Side-chain swaps in a nanobody against a clostridial UPF0122 protein

Target, UPF0122 protein DBY04_00350 from Clostridia (possibly one domain of it): MFEKDLHFIMLFDFYGELLTDTQKTMFDLYYNNDLSLAEISENTGITRQGVRDSIKRSEEQLLAYEEALGLAEKAKHTEELLAEARPIIQALREKHPEEVADLDKVMELINAAFL

Starting nanobody: QVQLVESGGGLVQAGGSLRLSCAASGRPTDFWLEGWFRQAPGKEREIVGAIVVPDPIIYYADSVRGRVTISRDYAQNTVYLQMNSLKPEDTAVYYCAAKFPPASRSGFSPKFRDYWGQGTQVTVSS

Co-folded model of the target and the binder:
Amino acid sequence: MFEKDLHFIMLFDFYGELLTDTQKTMFDLYYNNDLSLAEISENTGITRQGVRDSIKRSEEQLLAYEEALGLAEKAKHTEELLAEARPIIQALREKHPEEVADLDKVMELINAAFL
Amino acid sequence: QVQLVESGGGLVQAGGSLRLSCAASGRPTDFWLEGWFRQAPGKEREIVGAIVVPDPIIYYADSVRGRVTISRDYAQNTVYLQMNSLKPEDTAVYYCAAKFPPASRSGFSPKFRDYWGQGTQVTVSS
Repeated sequence: MFEKDLHFIMLFDFYGELLTDTQKTMFDLYYNNDLSLAEISENTGITRQGVRDSIKRSEEQLLAYEEALGLAEKAKHTEELLAEARPIIQALREKHPEEVADLDKVMELINAAFL
Repeated sequence: QVQLVESGGGLVQAGGSLRLSCAASGRPTDFWLEGWFRQAPGKEREIVGAIVVPDPIIYYADSVRGRVTISRDYAQNTVYLQMNSLKPEDTAVYYCAAKFPPASRSGFSPKFRDYWGQGTQVTVSS
């Protein structure tokens, strides 16, 4: 029994467009639509082994993209830093009511920026 | 809205060089990932390489490694693909693409909006 590794769903959200259209389709059916290899085989006309091989190669490529590019780790690290920053900004807001407009603007920019 | 426009394609002899440009407009803020892709006749679109913004960490597909260079001009919001030692099998439509994160606070879900250019034809004659 193969266990689906949900970590690949996250990697696919970052790097799925770097895969071929065929790889994206099979990966999406398997991970996001939770189809079995047999169901994908029936839907696509590709053998179960062919489907498994495509998904395995996609997983290997997604890992290689993250090893080279590091977007998921950078996003995680950025979110950790923002989680530390938010209470500091909130405390300053409470301490300096005359600066609330500027601090709210800073918080809005941080929340809007992709990190 | 984000628009991507490729340019610099054309006809070149084998062994030659071309530089493709991808100009982005509509948003001044950074994309997370910009990339070059190509689609040869009868084949699926495949990655050529990608660049992370703002720290320019670059990935190159094995088929082109050592022959291409990706660079970015932040002031002009343009990504370049320099291709050298071109071969007839490099003949394809070349697309640039950018992955832009969602605007919502639910950025914990990394569902990005993807933007694609219209493509530029590169033809390498033998």

The site is mostly helical. Target residues Phe14, Leu18, Leu69, Leu71 and Phe114 offer hydrophobic surface, alongside the charged Glu17 and Lys74. Every structure and binding outcome here is a computed prediction, with nothing measured. Numbering is sequential along each chain rather than by an antibody scheme. Swaps are always in the binder and are made on the template, the best design so far.

The first design combines Tyr59→Val in CDR2 with Lys99→Thr and Phe108→Tyr in CDR3. Tyr59 rests on target Tyr65, Ala68 and Leu69, Lys99 on target Phe14, and Phe108 on target Glu79. The effect on binding is a probable large impairment. The variant cannot be placed reliably on the target. Valine may be too short to replace the aromatic ring, but the swaps cannot be separated.

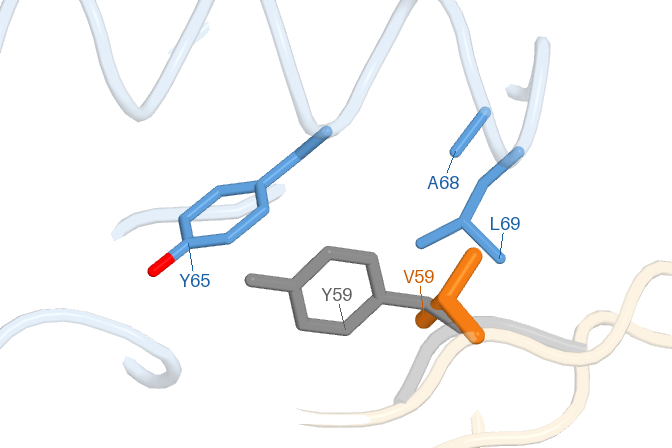
Tyr59→Val, overlaid on the earlier pose, by target Tyr65, Ala68 and Leu69, with the old side chain gray, the new one orange and target residues blue. Dashes in these pictures mark polar contacts in a single prediction; some don't hold up in repeat predictions, and the text doesn't count them.

Asp114→Ser changes a CDR3 residue that presses against target Glu17, acid beside acid. After this swap, the binder is predicted to gain affinity over the template. Serine hydrogen-bonds to Glu17, and removing the repulsion between like charges is the likely benefit. This design becomes the template.

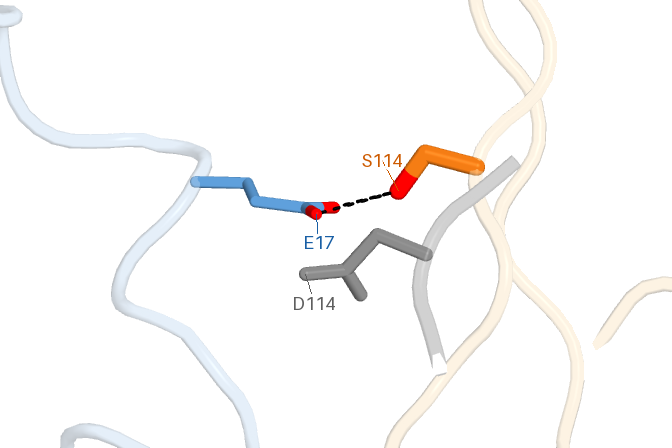
Asp114→Ser beside target Glu17.

Pro101→Arg replaces a CDR3 proline lying against target Phe114. The variant is predicted to bind about equally well. Arginine reaches target Leu115 and hydrogen-bonds to its backbone, apparently an even trade for the old contact. The template stays.

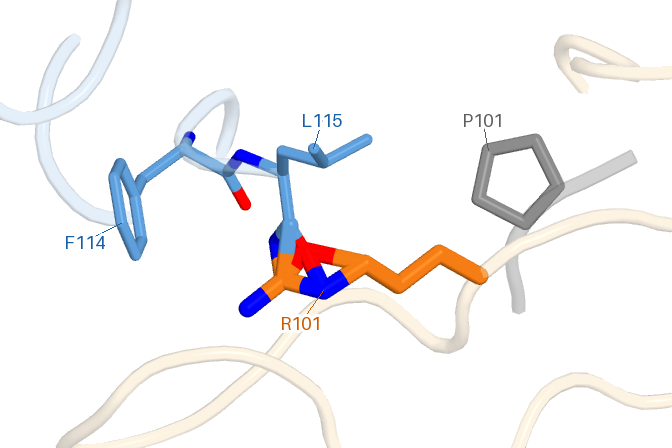
Pro101→Arg near target Phe114 and Leu115.

Pro101→Ile and Arg105→Ile alter two CDR3 residues that both touch target Phe114. Judged against the template, they confer no predicted change in binding. The pose shifts, with Ile101 meeting target Phe14 and the backbone of Ile105 hydrogen-bonding to target Glu79. The loop seems to find an equivalent arrangement, and neither swap is kept.

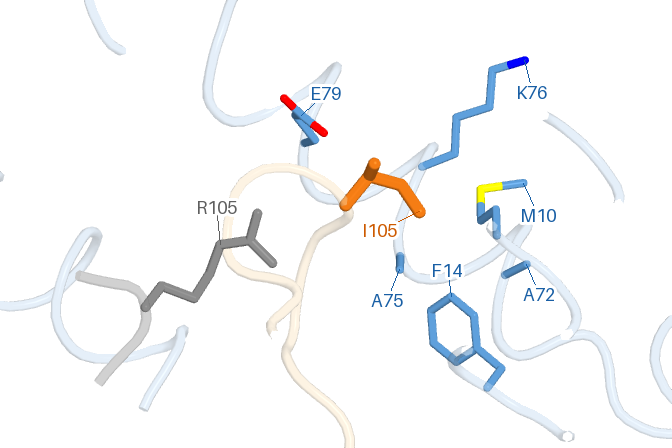
Arg105→Ile, with the old binder overlaid on the new pose, near target Phe14, Ala75 and Glu79.

Phe112→Trp enlarges a CDR3 ring that sits on target Phe14 and Phe114. For binding, this is a probable wash. Tryptophan touches target Phe14, Leu71 and Leu115, and binder Phe31 meets target Lys74, but binder Ser114 loses its hydrogen bond. Gains and losses may cancel, and the template stays.

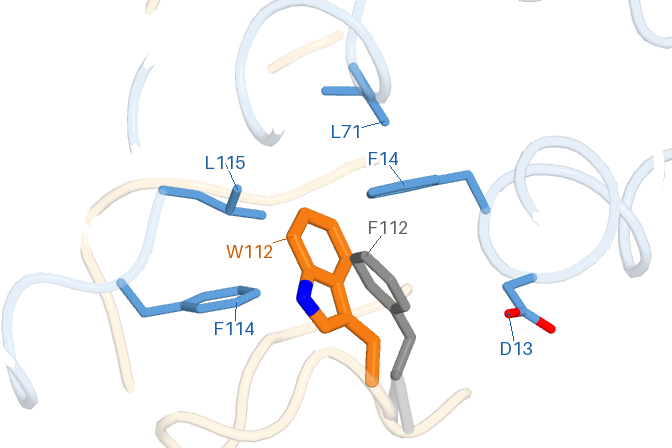
Phe112→Trp among target Phe14, Leu71, Phe114 and Leu115.

Next come Leu33→Phe, Asp55→Pro and Pro101→Leu. Leu33 in CDR1 contacts target Leu71, Asp55 in CDR2 forms a salt bridge with target Lys74, and Pro101 touches target Phe114. After these swaps, the binder is expected to lose much affinity. No dependable pose emerges. Crowding at 33 or a proline distorting CDR2 could be responsible, and the design is dropped.

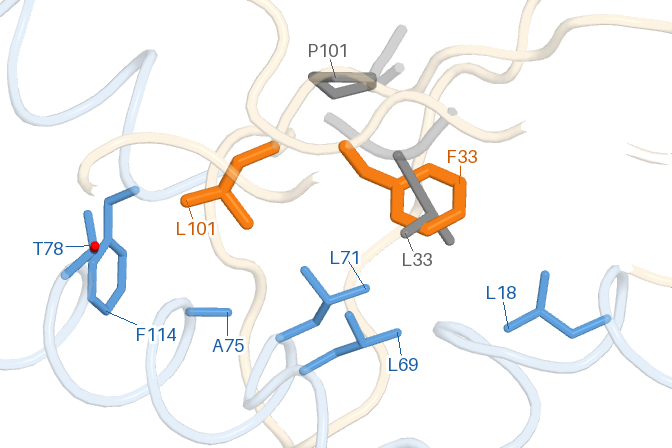
Leu33→Phe and Pro101→Leu near target Leu18, Leu69, Leu71 and Phe114.

Asp55→Asn neutralizes the partner of target Lys74, while Ser114→Leu removes the hydroxyl bonded to target Glu17. The variant is predicted to bind about as well as the template, which stays. Asn55 has no stable contact, and Leu114 leans on Glu17. Unless the effects offset each other, neither polar interaction is essential, and being uncharged may be what counts at binder position 114.

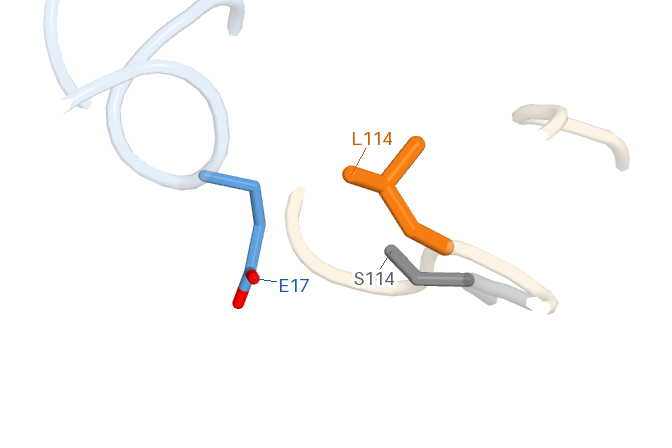
Ser114→Leu beside target Glu17.

Leu33→Phe is now paired with Pro101→Val, changing the residues on target Leu71 and Phe114, respectively. Judged against the template, the pair confers greatly diminished predicted binding and is dropped. Phe33 lies on target Leu18 instead, and Val101 only grazes target Leu115. Binder Trp32 and Phe108 pick up target Ala75, while framework Glu44 stops packing on target Thr22. Since position 101 tolerates arginine and isoleucine, the ring at 33 is the likelier cause.

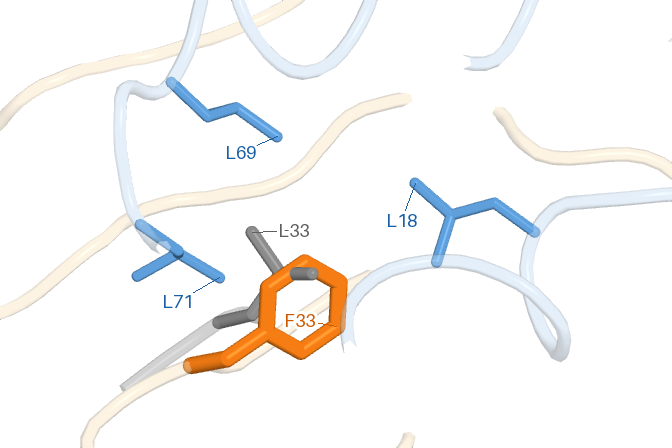
Leu33→Phe among target Leu18, Leu69 and Leu71.

Leu33→Thr, Asp55→Lys and Pro110→Lys change residues that meet target Leu71, Lys74 and Phe114, in that order, the last from CDR3. The result is a probable severe impairment of binding, and the design is dropped. Its placement is too uncertain to read contacts. Two hydrophobic side chains turn polar and a positive charge may now face Lys74, any of which could hurt.

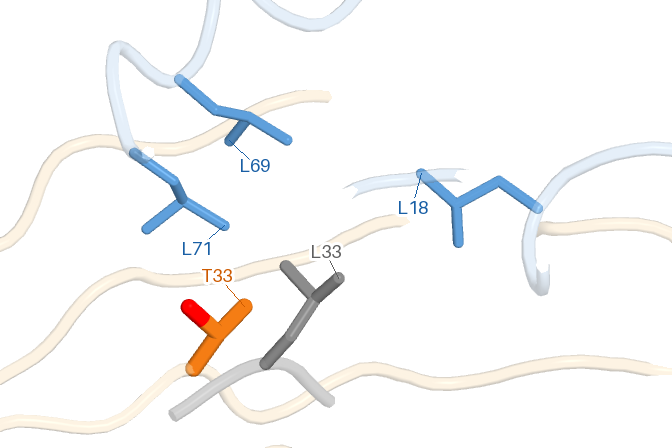
Leu33→Thr near target Leu18, Leu69 and Leu71.

Val52→Ile and Tyr59→Phe are conservative CDR2 swaps. Val52 nestles against target Leu69 and Leu71, and Tyr59 covers target Tyr65, Ala68 and Leu69. After both, the binder shows a large predicted loss of affinity, with no trustworthy pose. This patch may have no room for an extra carbon, or may need the tyrosine hydroxyl. The template stays.

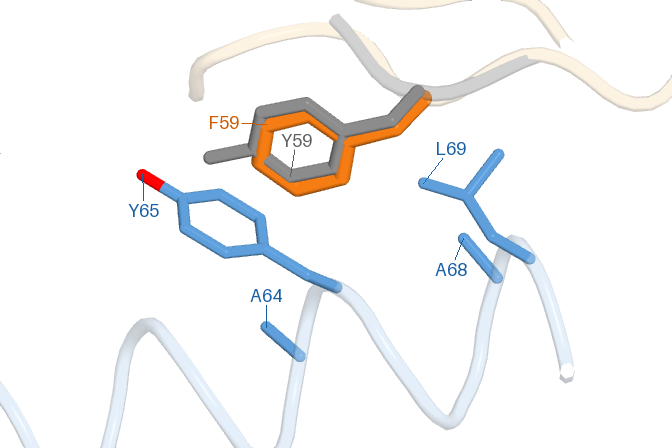
Tyr59→Phe by target Ala64, Tyr65, Ala68 and Leu69.

Leu33→Val shortens the side chain on target Leu71, and Arg105→Lys changes the one on target Phe114. The variant is predicted to bind far worse and is set aside. It finds no convincing position on the target. Position 105 accepts isoleucine in an earlier design, so suspicion falls on valine, which may lack leucine's reach.

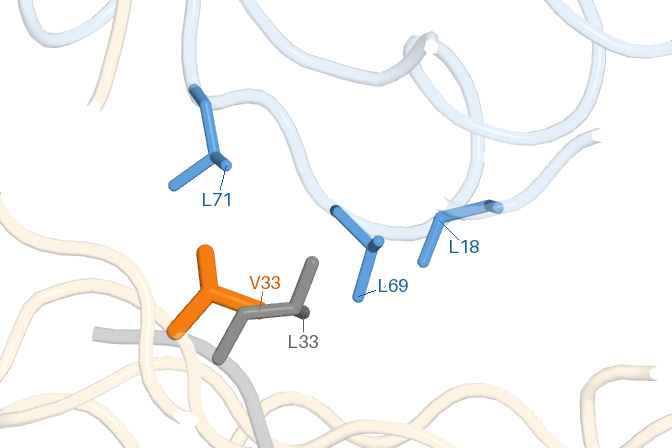
Leu33→Val near target Leu18, Leu69 and Leu71.

Phe112→Ile removes the ring lying on target Phe14 and Phe114. Judged against the template, it leaves predicted binding about unchanged and is not kept. Isoleucine merely brushes target Asp13. With tryptophan also neutral here, this position seems to contribute less than its contacts suggest.

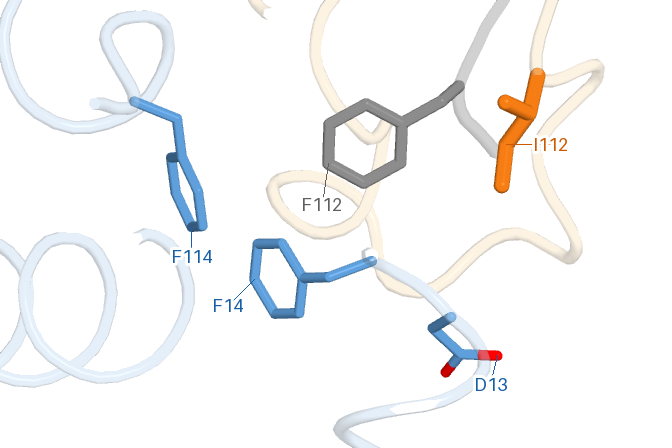
Phe112→Ile near target Asp13, Phe14 and Phe114.

Ile58→Thr changes a CDR2 residue that skims target Ala68 and Leu69, and Ser109→Gly changes a CDR3 residue with no lasting target contact. Together they are a probable improvement in binding and enter the template. Thr58 skims the same residues, Gly109 stays clear, and binder Ser114 loses its hydrogen bond to target Glu17. The contacts do not explain the gain, and neither swap can be credited alone.

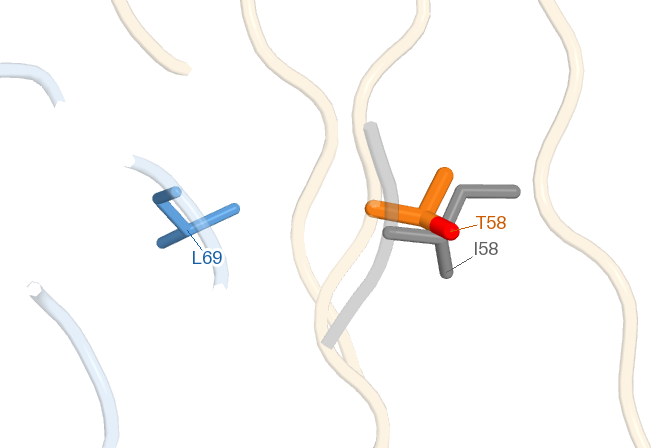
Ile58→Thr beside target Leu69.

Pro101→Arg is tried on this template, where the proline only grazes target Leu115. After the swap, the binder is expected to show parity in affinity. The pose shifts, and arginine lightly touches target Ala113 and Phe114, probably too little to matter. The template stays.

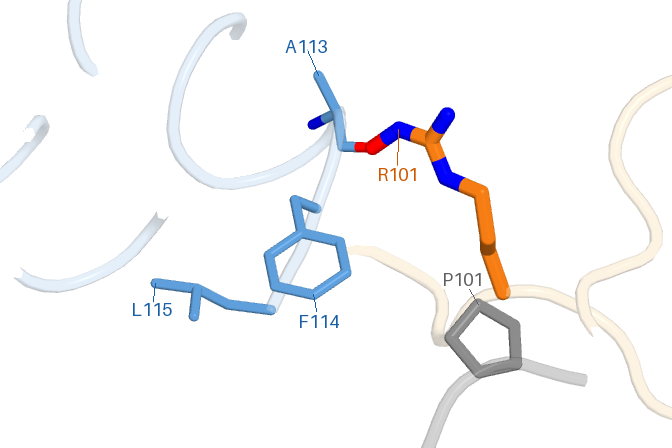
Pro101→Arg near target Ala113, Phe114 and Leu115.

Leu33→Lys, Pro54→Arg and Ser114→Gly span all three CDRs. Leu33 now sits among target Leu18, Leu69 and Leu71, while Pro54 brushes target Lys74 and Ser114 brushes target Glu17. The variant is predicted to bind much worse and is dropped. No reliable complex is modelled. A charge among leucines is plausibly costly, as is an arginine near Lys74.

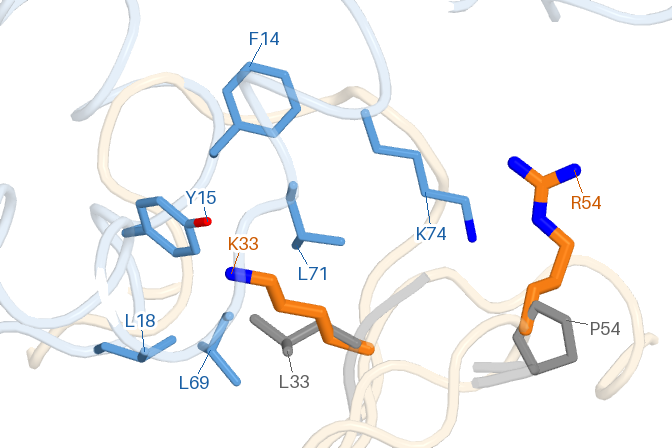
Leu33→Lys and Pro54→Arg, overlaid on the earlier pose, near target Leu18, Leu69, Leu71 and Lys74.

Trp32→Leu in CDR1 comes with Pro101→Arg and Ser106→Tyr in CDR3. Trp32 rests on target Leu71 and Ala75, Pro101 grazes target Leu115, and Ser106 makes no consistent contact. Judged against the template, the three confer improved predicted binding and are carried forward. Leu32 fits against target Phe14, Leu71 and Leu115. Arg101 lightly touches target Phe114 and Leu115, and Tyr106 target Asn111. Binder Lys99 trades packing on target Glu17 for hydrogen bonds to the backbone of target Asp13 and Phe14, and binder Pro102 moves from target Phe14 to Phe114. The smaller residue at 32 may let the loops settle more snugly, though no design isolates it. Arg101 alone is neutral, so the gain probably needs one or both of its companions.

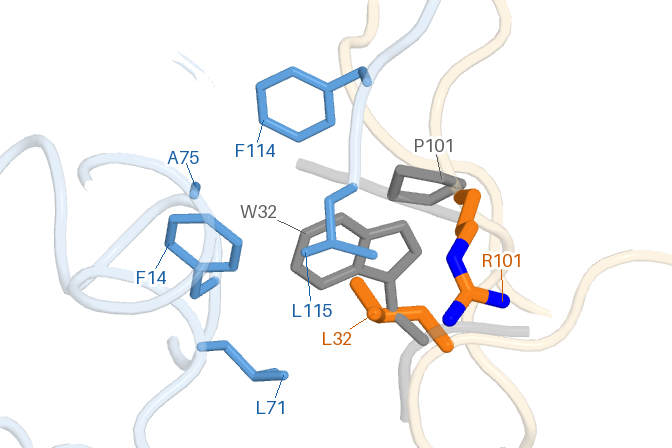
Trp32→Leu and Pro101→Arg among target Phe14, Leu71, Ala75, Phe114 and Leu115.

Ile57→Asn alters a CDR2 residue in slight contact with target Ala68 and Leu69. For binding, it is a probable wash and is not kept. Asparagine lies against Leu69 and hydrogen-bonds to its backbone, but binder Pro102 leaves target Phe114, perhaps cancelling the benefit.

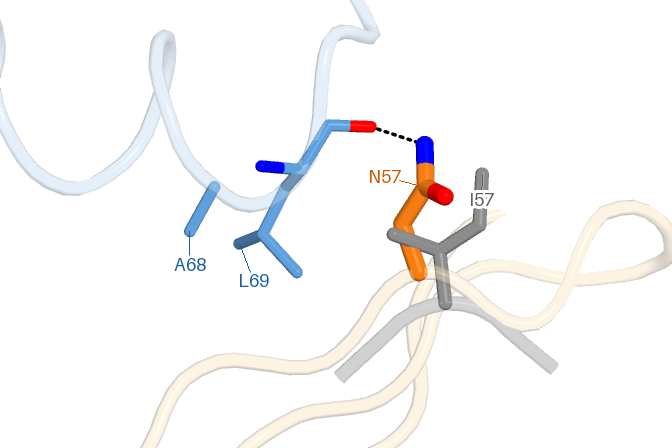
Ile57→Asn beside target Ala68 and Leu69.

The best design carries Trp32→Leu, Ile58→Thr, Pro101→Arg, Ser106→Tyr, Ser109→Gly and Asp114→Ser. It is predicted to bind far better than the start, with moderate confidence in the modelled interface.

Final nanobody: QVQLVESGGGLVQAGGSLRLSCAASGRPTDFLLEGWFRQAPGKEREIVGAIVVPDPITYYADSVRGRVTISRDYAQNTVYLQMNSLKPEDTAVYYCAAKFRPASRYGFGPKFRSYWGQGTQVTVSS

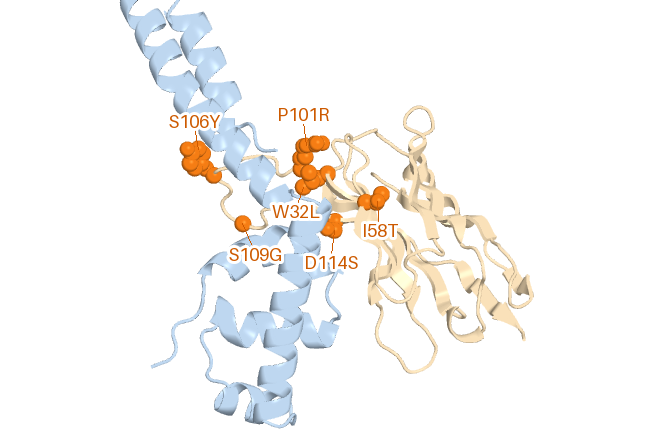
The final complex, with the target pale blue, the binder pale orange and side chains that differ from the start as orange spheres.

The predictions favor a closely fitted hydrophobic center, with binder Leu32, Leu33 and Val52 around target Leu71, and binder Tyr59 over target Tyr65, Ala68 and Leu69. Every design altering position 33, 52 or 59 fares far worse, although always with other swaps present. Framework Phe37 and Ile47 cover target Leu18, and Glu44 hydrogen-bonds to target Asp21 and Thr22, but none is varied.

Near target Glu17, the predictions favor a neutral side chain at binder position 114, here a hydrogen-bonding serine, and the final model adds a salt bridge from binder Lys99. Binder positions 57, 101 and 112 look tolerant, and the salt bridge from Asp55 to target Lys74 may be dispensable. The models argue against an acid at binder position 114, against resizing or charging Leu33 and, more tentatively, against positive charges facing target Lys74.